User: The target is an AraC family transcriptional regulator from Cohnella rhizosphaerae.

Target sequence: MLSYVHEHYRNEISLYDLADYLNLSRNYVSTLFKNAVGRNFKDYVGEYRFRQACALIQDNPDLKLKEVADQVGCNTEILTRLFTRHAGMLPSDYQQMCKKKEKADD

Starting nanobody, numbered sequentially along its chain: EVQLVESGGGLVQAGGSLRLSCAASGRTDDIPRMGWFRQAPGKERTFVARINLSFGSTYYADSVKGRFTISRDNAKNTVYLQMNSLKPEDTAIYYCAAKLYYNPGRSYDYWGQGTQVTVSS

Backbone model:
Amino acid sequence: MLSYVHEHYRNEISLYDLADYLNLSRNYVSTLFKNAVGRNFKDYVGEYRFRQACALIQDNPDLKLKEVADQVGCNTEILTRLFTRHAGMLPSDYQQMCKKKEKADD
Amino acid sequence: EVQLVESGGGLVQAGGSLRLSCAASGRTDDIPRMGWFRQAPGKERTFVARINLSFGSTYYADSVKGRFTISRDNAKNTVYLQMNSLKPEDTAIYYCAAKLYYNPGRSYDYWGQGTQVTVSS
Repeated sequence: MLSYVHEHYRNEISLYDLADYLNLSRNYVSTLFKNAVGRNFKDYVGEYRFRQACALIQDNPDLKLKEVADQVGCNTEILTRLFTRHAGMLPSDYQQMCKKKEKADD
Repeated sequence: EVQLVESGGGLVQAGGSLRLSCAASGRTDDIPRMGWFRQAPGKERTFVARINLSFGSTYYADSVKGRFTISRDNAKNTVYLQMNSLKPEDTAIYYCAAKLYYNPGRSYDYWGQGTQVTVSS
């Protein structure tokens, strides 16, 4: 289940797509995913996109945020919600902090 | 919490090779970047190499480019440093470090205990 998300998250994916891929009913996959992962499918995909966006910004701090959103399969409005929810800050604030050279280890 | 354990250090003659390993355990899902650092006797700790665990991109200090290779095995939560053409100047304690998604700054959040590499002439 997780390998499907990690491979396809950049596209619009749903629980229906996962269920079809596994050749299982939607209700069964929903329960199986929640029990195995501890979160529902939509929340997991959103958090995974957030993690990939963080990694992308950390390596490419000058990348435009529209491009970051596009690369992780969302738009700038969704990206903003993901960063507010999971990092407690705007994506632009996160990006600016990644640009700071103060106390850089690497 | 994340724990990092380095291994593979030792004594080697100049021109030789070593492979360091860093096994990560605990909450490893939260790590987008891992790196290797080194500290020579009487000197400050310096950057050696880093790897993006999501995209696989790498970056090296100029002093090790072409000689050292950082790689990963995501299934084992392990990062490696292949060190070739070793020089006496590479003698140091080598540290593995991990950076969390929630830390947008340029400091690393977790550090290993270090492994000694000694290169004799």

The structures and effects discussed here are computed predictions, plausible but never measured.

The first variant combines P32S and Y101W. The binder's Pro32, in CDR1, rests on target Ala55. Its Tyr101, in CDR3, lies against target Arg51 and Cys54 and hydrogen-bonds through its backbone to target Tyr94. What happens?

Model: The pair is predicted to bind more weakly, so the starting design remains our template, the best design so far. No reliable pose emerges to show which swap is responsible.

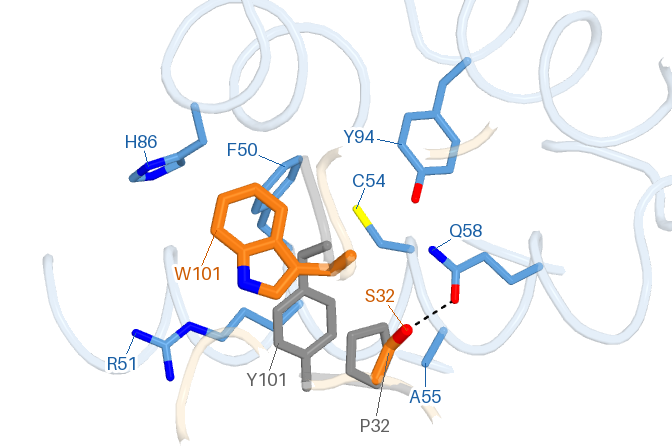
Y101W and P32S near target Arg51, Cys54, Ala55 and Tyr94, with old side chains gray, new ones orange and target residues blue. Dashes in these pictures mark polar contacts in a single prediction; some don't hold up in repeat predictions, and the text doesn't count them.

User: What about N52L with Y108D? Asn52, in CDR2, hydrogen-bonds to target Asp59 and the backbone of Ala55. Tyr108, in CDR3, lies against target Asp105 and Asp106 and hydrogen-bonds to both.

Model: This is a large predicted loss, with no dependable binding position. Leucine cannot form side-chain hydrogen bonds, and aspartate brings negative charge toward two acidic residues, so either swap could contribute.

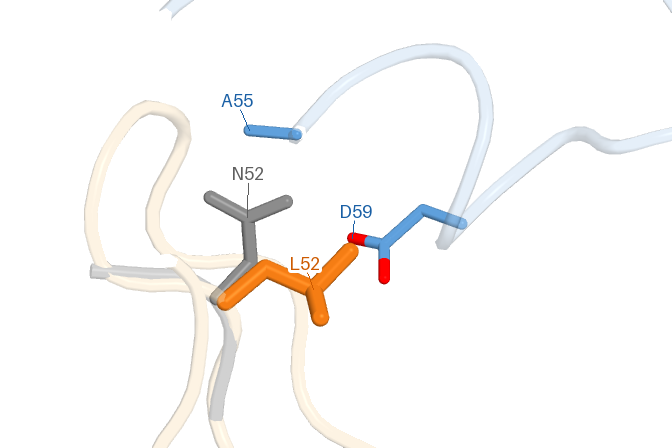
N52L, overlaid on the template's pose, beside target Ala55 and Asp59.

User: Suppose Y101P comes with R106I. Besides the ring lying on target Arg51 and Cys54, this replaces CDR3's Arg106, which touches target Ala104 and pairs backbone to backbone with target Asp105.

Model: Affinity is expected to fall sharply. The new contacts are uncertain, but proline both removes the aromatic surface and restricts the backbone, which may distort CDR3. Isoleucine also takes away a positive charge near the target's acidic tail.

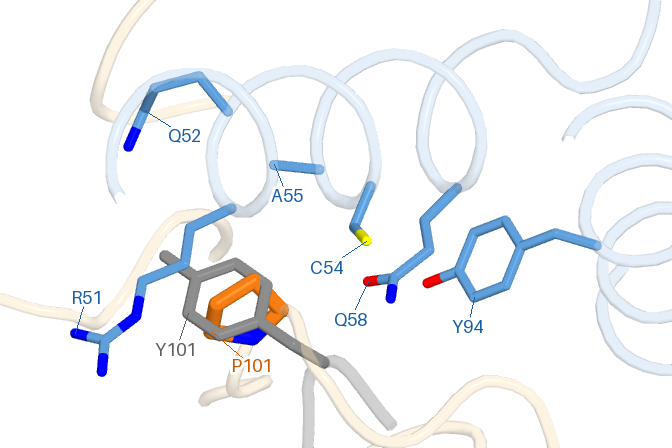
Y101P among target Arg51, Cys54, Ala55 and Tyr94.

User: How do Y101E and Y108N fare? These binder tyrosines cover separate patches, the first at target Arg51 and Cys54, the second at target Asp105 and Asp106.

Model: The variant is predicted to bind much more weakly and cannot be placed with confidence. Glutamate might seem a good partner for target Arg51, but smaller polar side chains probably cannot replace the packing of two rings.

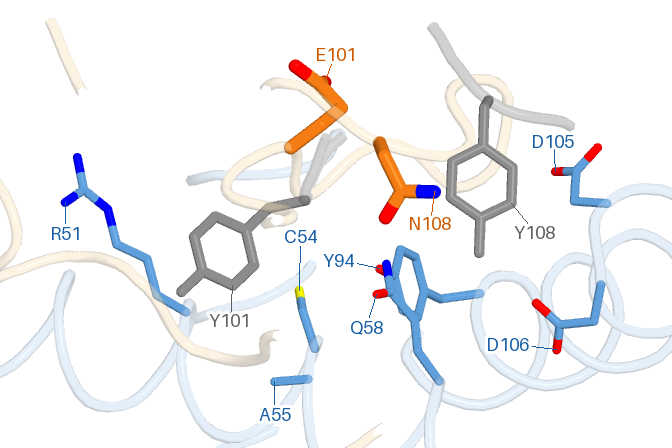
Y101E and Y108N with target Arg51, Cys54, Asp105 and Asp106.

User: And Y102K alone? Tyr102, in CDR3, only grazes target Glu47, Phe50 and His86.

Model: Predicted affinity is about the same, and the template stays. Lysine finds no lasting partner, so one loosely engaged side chain seems to replace another.

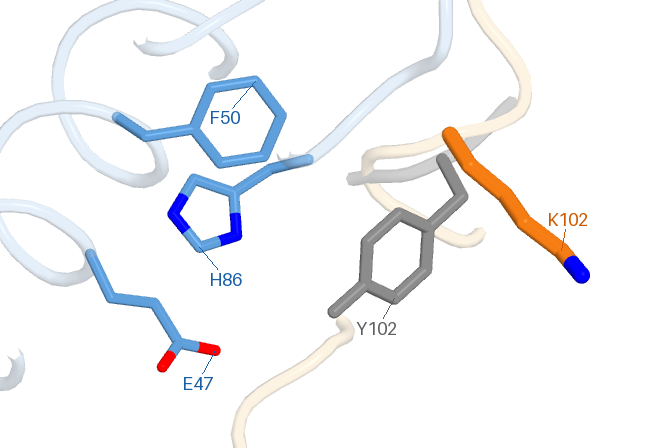
Y102K near target Glu47, Phe50 and His86.

User: In CDR1, Asp29 makes only glancing contact with target Arg51. What does D29F do?

Model: It is expected to reduce affinity. Losing a negative charge near that arginine may matter, but the pose is uncertain and the faint original contact explains little.

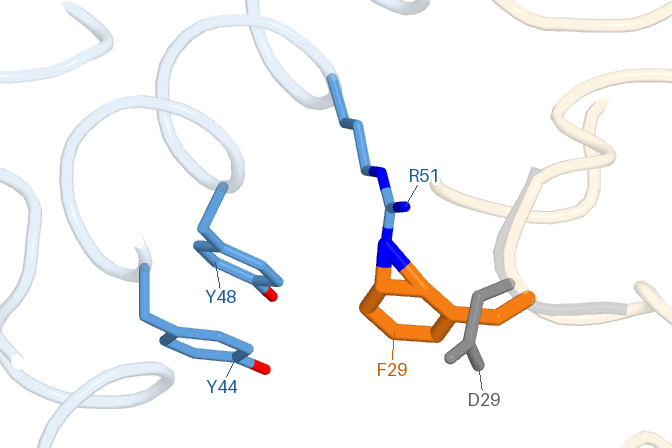
D29F beside target Tyr44, Tyr48 and Arg51.

User: What of N52F, replacing the binder asparagine that bonds to target Ala55 and Asp59?

Model: Weaker binding is predicted, without a well-defined complex. A phenyl ring is bulkier and has no donor or acceptor to replace the amide's, which suggests that this site prefers a compact polar group.

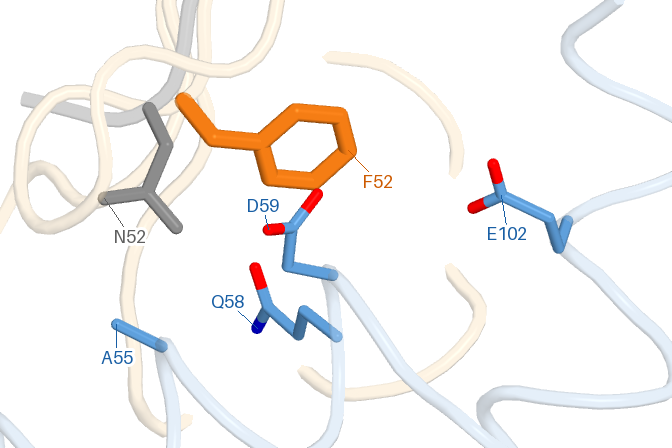
N52F with target Ala55, Gln58 and Asp59.

User: Next comes Y101V with P104E, both in CDR3. Tyr101 leans on target Arg51 and Cys54, while Pro104 nestles against target Tyr94 and Met97.

Model: Together they bring a large predicted loss and leave the geometry unresolved. Valine has less reach than tyrosine, and glutamate puts a charge where proline meets a largely nonpolar surface. Both are plausible causes.

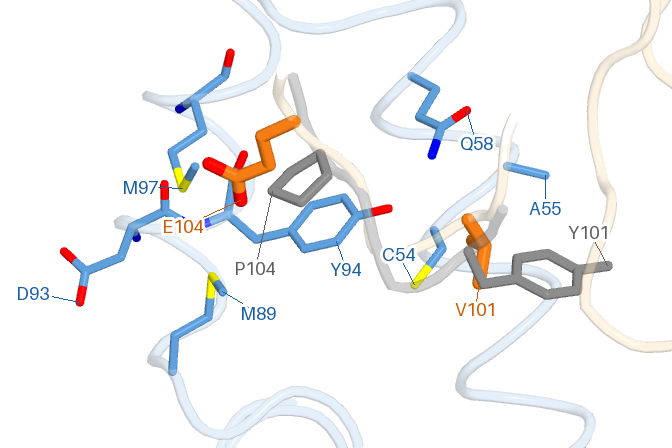
Y101V and P104E, overlaid on the template's pose, near target Cys54, Tyr94 and Met97.

User: How about D30E with Y102R? Asp30, in CDR1, forms a salt bridge with target Arg51, and the binder's Tyr102 skims target Glu47, Phe50 and His86.

Model: This variant is predicted to bind more weakly, and no trustworthy pose results. Glutamate keeps the charge, but its extra length may suit the salt bridge less well. The arginine could also be responsible, even though lysine is tolerated there.

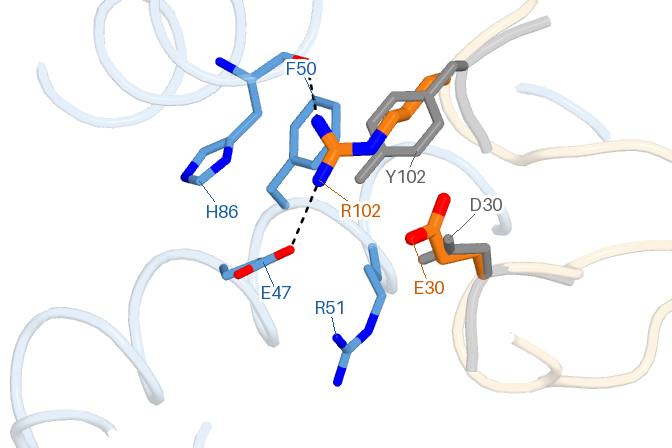
Y102R and D30E with target Glu47, Phe50, Arg51 and His86.

User: Y108R puts a positive side chain where the binder's tyrosine meets target Asp105 and Asp106. What is the prediction?

Model: A large loss of predicted affinity, with no settled arrangement. Complementary charge is apparently no substitute for the tyrosine's flat ring and hydrogen-bonding hydroxyl.

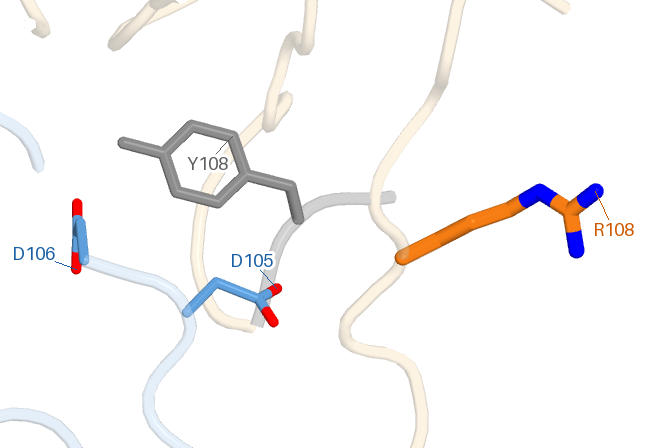
Y108R, overlaid on the template's pose, beside target Asp105 and Asp106.

User: What about Y102L, at the CDR3 tyrosine that brushes target Glu47, Phe50 and His86?

Model: It is predicted to bind more tightly and becomes the template. Leu102 settles against target Phe50 and Ala87. A branched hydrophobic side chain probably fits this nonpolar patch more closely than tyrosine or lysine does.

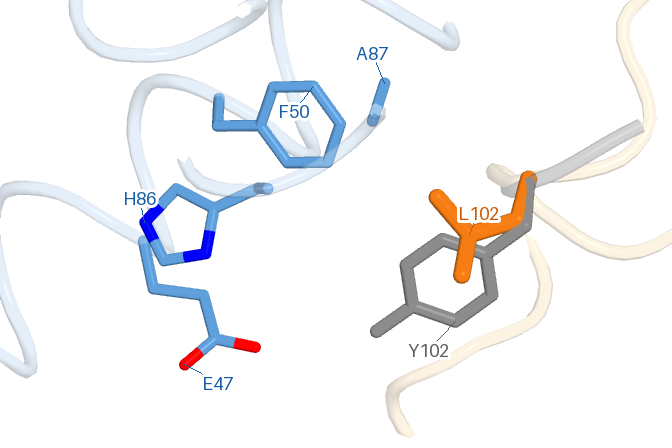
Y102L among target Glu47, Phe50, His86 and Ala87.

User: On that template, what does Y108D do alone? The binder's Tyr108 still packs against and hydrogen-bonds to target Asp105 and Asp106.

Model: It is expected to reduce affinity greatly, and its contacts cannot be assigned. Charge repulsion may contribute, but since arginine also fares badly, losing the tyrosine itself is the likelier common cause.

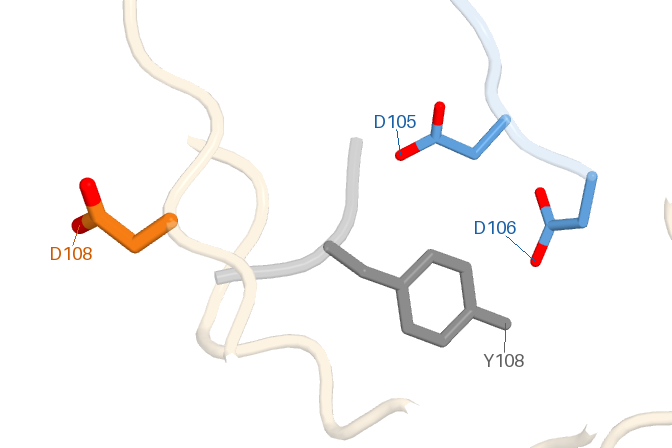
Y108D, overlaid on the template's pose, next to target Asp105 and Asp106.

User: Now take D29F with P32S. In this template, the binder's Asp29 has a salt bridge and a backbone hydrogen bond to target Arg51, and its Pro32 sits on target Ala55.

Model: The result is a predicted gain, and both swaps join the template. Phe29 keeps the backbone bond but gives up the salt bridge, while Ser32 hydrogen-bonds to target Gln58. That new bond may outweigh the loss, though neither swap is isolated here. Each appears earlier in a variant with weaker predicted binding, so the accompanying changes seem to matter.

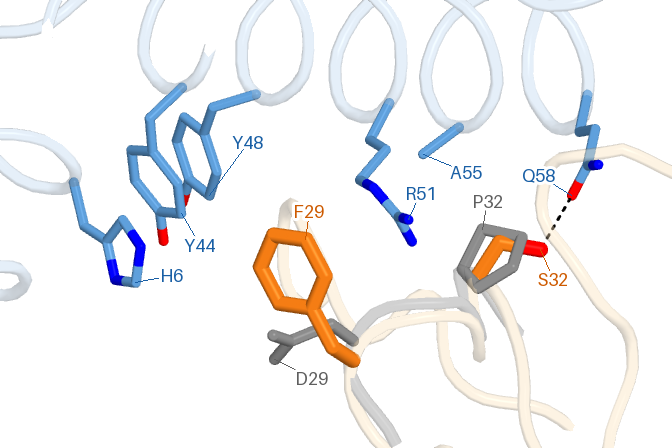
D29F and P32S near target Tyr48, Arg51, Ala55 and Gln58.

User: What if Y59F accompanies Y108R? Tyr59, in CDR2, has marginal contact with target Asp59, and the binder's Tyr108 holds target Asp105 and Asp106.

Model: Much weaker binding is predicted, with no clear pose. Y108R alone does similar damage to the starting design, so it probably suffices here. Little can be concluded about Y59F.

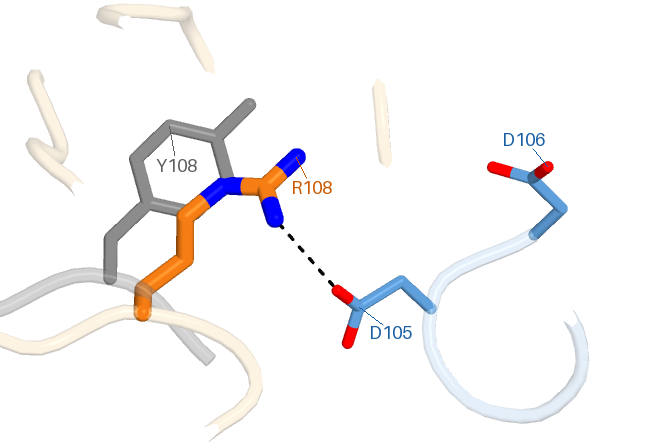
Y108R with target Asp105 and Asp106.

User: And R50S with R106N? Arg50 in CDR2 and Arg106 in CDR3 both now form salt bridges with target Asp106. The latter also touches target Ala104 and bonds to the tail's backbone.

Model: These swaps are expected to reduce affinity and are not kept. Ser50 has no stable partner, and Asn106 rests on target Glu102 instead. Elsewhere, the binder's Arg33 loses its bonds to target Gln58 and Asp106, and its Phe29 loses the bond to target Arg51. The binder's Tyr59 gains packing and a hydrogen bond with target Asp59, apparently too little to replace the salt bridges around the tail.

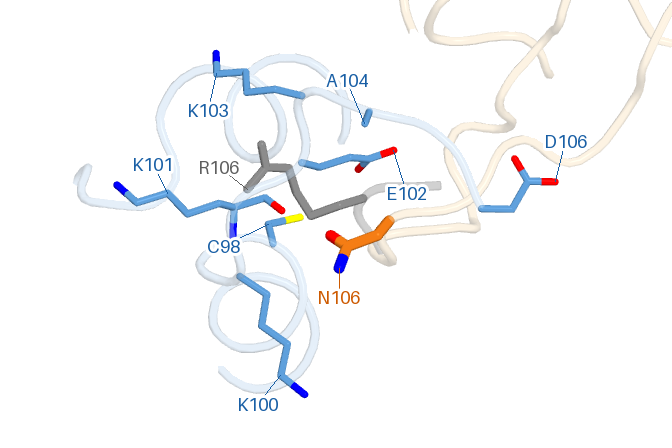
R106N near target Glu102, Ala104 and Asp106.

User: Leu100, in CDR3, hydrogen-bonds through its backbone to target Gln58. What follows from L100E?

Model: Expected affinity is essentially unchanged, so the template keeps leucine. Glu100 makes the same backbone bond, which probably explains why the side chain matters little.

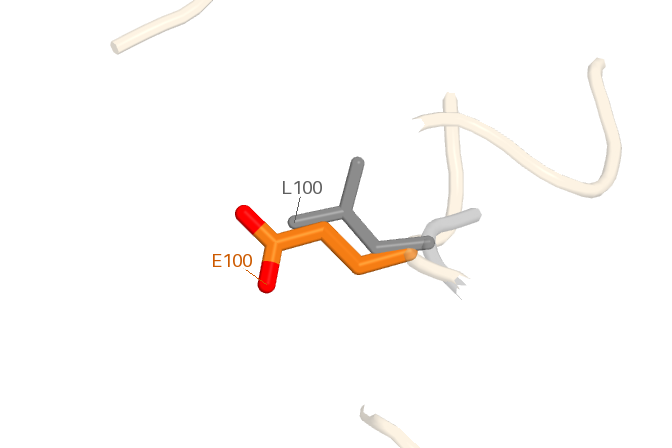
L100E, with no target residue close enough to be drawn.

User: How does F29E with G105S compare? The binder's Phe29 bonds through its backbone to target Arg51, and Gly105, in CDR3, just reaches target Met97.

Model: The pair is expected to enhance affinity and is carried forward. Glu29 keeps the backbone bond and Ser105 still only grazes target Met97, so the contacts do not explain the result. Negative charge near target Arg51 might help, although Glu29 shows no salt bridge.

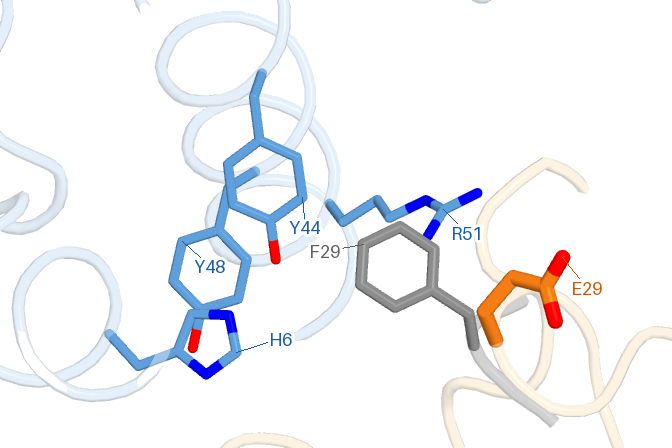
F29E beside target Tyr44, Tyr48 and Arg51.

User: Consider Y101W with P104N. The binder's Tyr101 now covers target Arg51, Cys54 and Ala55, with backbone bonds to target Gln58 and Tyr94. Its Pro104 lies on target Tyr94 and Met97 and shares a backbone bond with target Cys98.

Model: The predicted loss is large, and the binder has no reliable placement. Tryptophan may be too bulky for this spot, while asparagine lacks proline's rigidity and nonpolar surface.

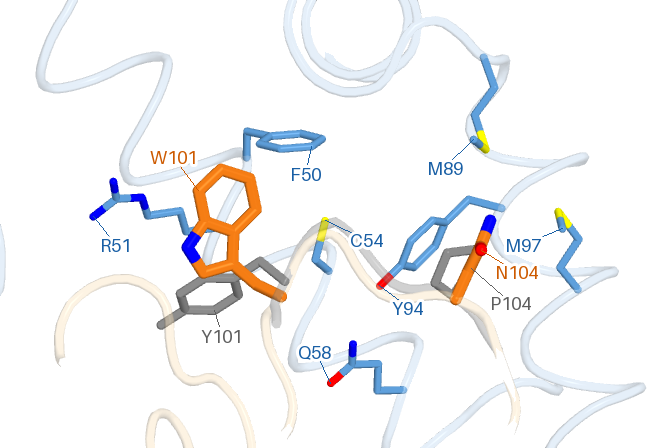
Y101W and P104N among target Arg51, Cys54, Tyr94 and Met97.

User: What about N52Y with Y101F? The binder's Asn52 bonds to target Ala55 and Asp59, and its Tyr101 has the contacts just described.

Model: This variant is predicted to bind far more weakly, again without a dependable pose. Tyrosine may crowd position 52, as phenylalanine might. Y101F removes only a hydroxyl, but the pair cannot show that this is harmless.

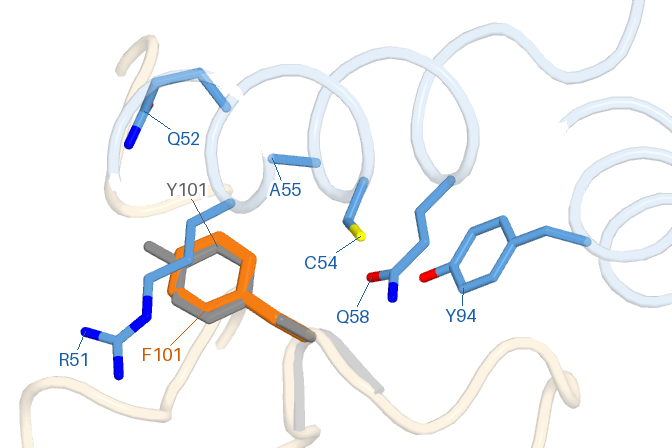
Y101F with target Arg51, Cys54, Ala55 and Gln58.

User: Which design comes out best overall?

Model: The template carrying D29E, P32S, Y102L and G105S relative to the start is predicted to bind far more tightly than the original, and its interface is modelled with confidence.

Its sequence is: EVQLVESGGGLVQAGGSLRLSCAASGRTEDISRMGWFRQAPGKERTFVARINLSFGSTYYADSVKGRFTISRDNAKNTVYLQMNSLKPEDTAIYYCAAKLYLNPSRSYDYWGQGTQVTVSS

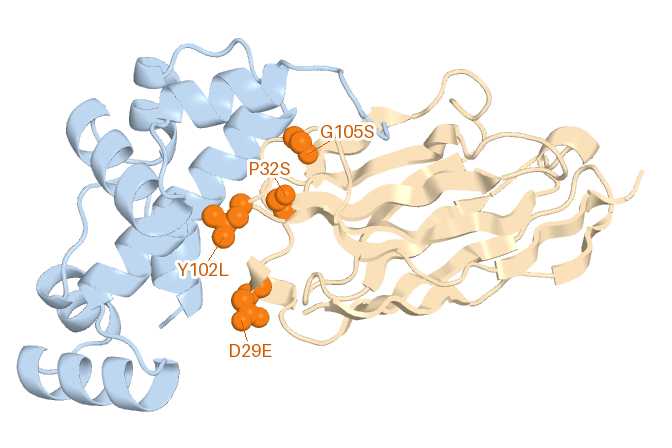
The whole final complex, with the target pale blue, the binder pale orange and side chains that differ from the start as orange spheres.

User: What does this target want from a binder?

Model: Along the target's helices, the predictions favor close packing from CDR3: Tyr101 on target Arg51, Cys54 and Ala55, Leu102 on target Phe50 and Ala87, and Pro104 on target Tyr94 and Met97. Leucine at 102 is the only predicted gain traced to a single swap. Beside this packing they favor short polar side chains, with the binder's Asp30 facing target Arg51, its Ser32 facing target Gln58 and its Asn52 facing target Asp59.

For the target's acidic tail, Asp105 and Asp106, they favor aromatic surface together with positive charge. The binder supplies these through Tyr108, the framework's Phe37, Phe47 and Trp111, and Arg33, Arg50 and Arg106.

The predictions argue against either charge at binder position 108, a bulky hydrophobic residue at 52, and removing Arg50 and Arg106 together. They also favor keeping Tyr101 and Pro104, since every variant that replaces either is a predicted loss, though always alongside a second swap. There appears to be more freedom at binder positions 29 and 100, which bond to the target through their backbones.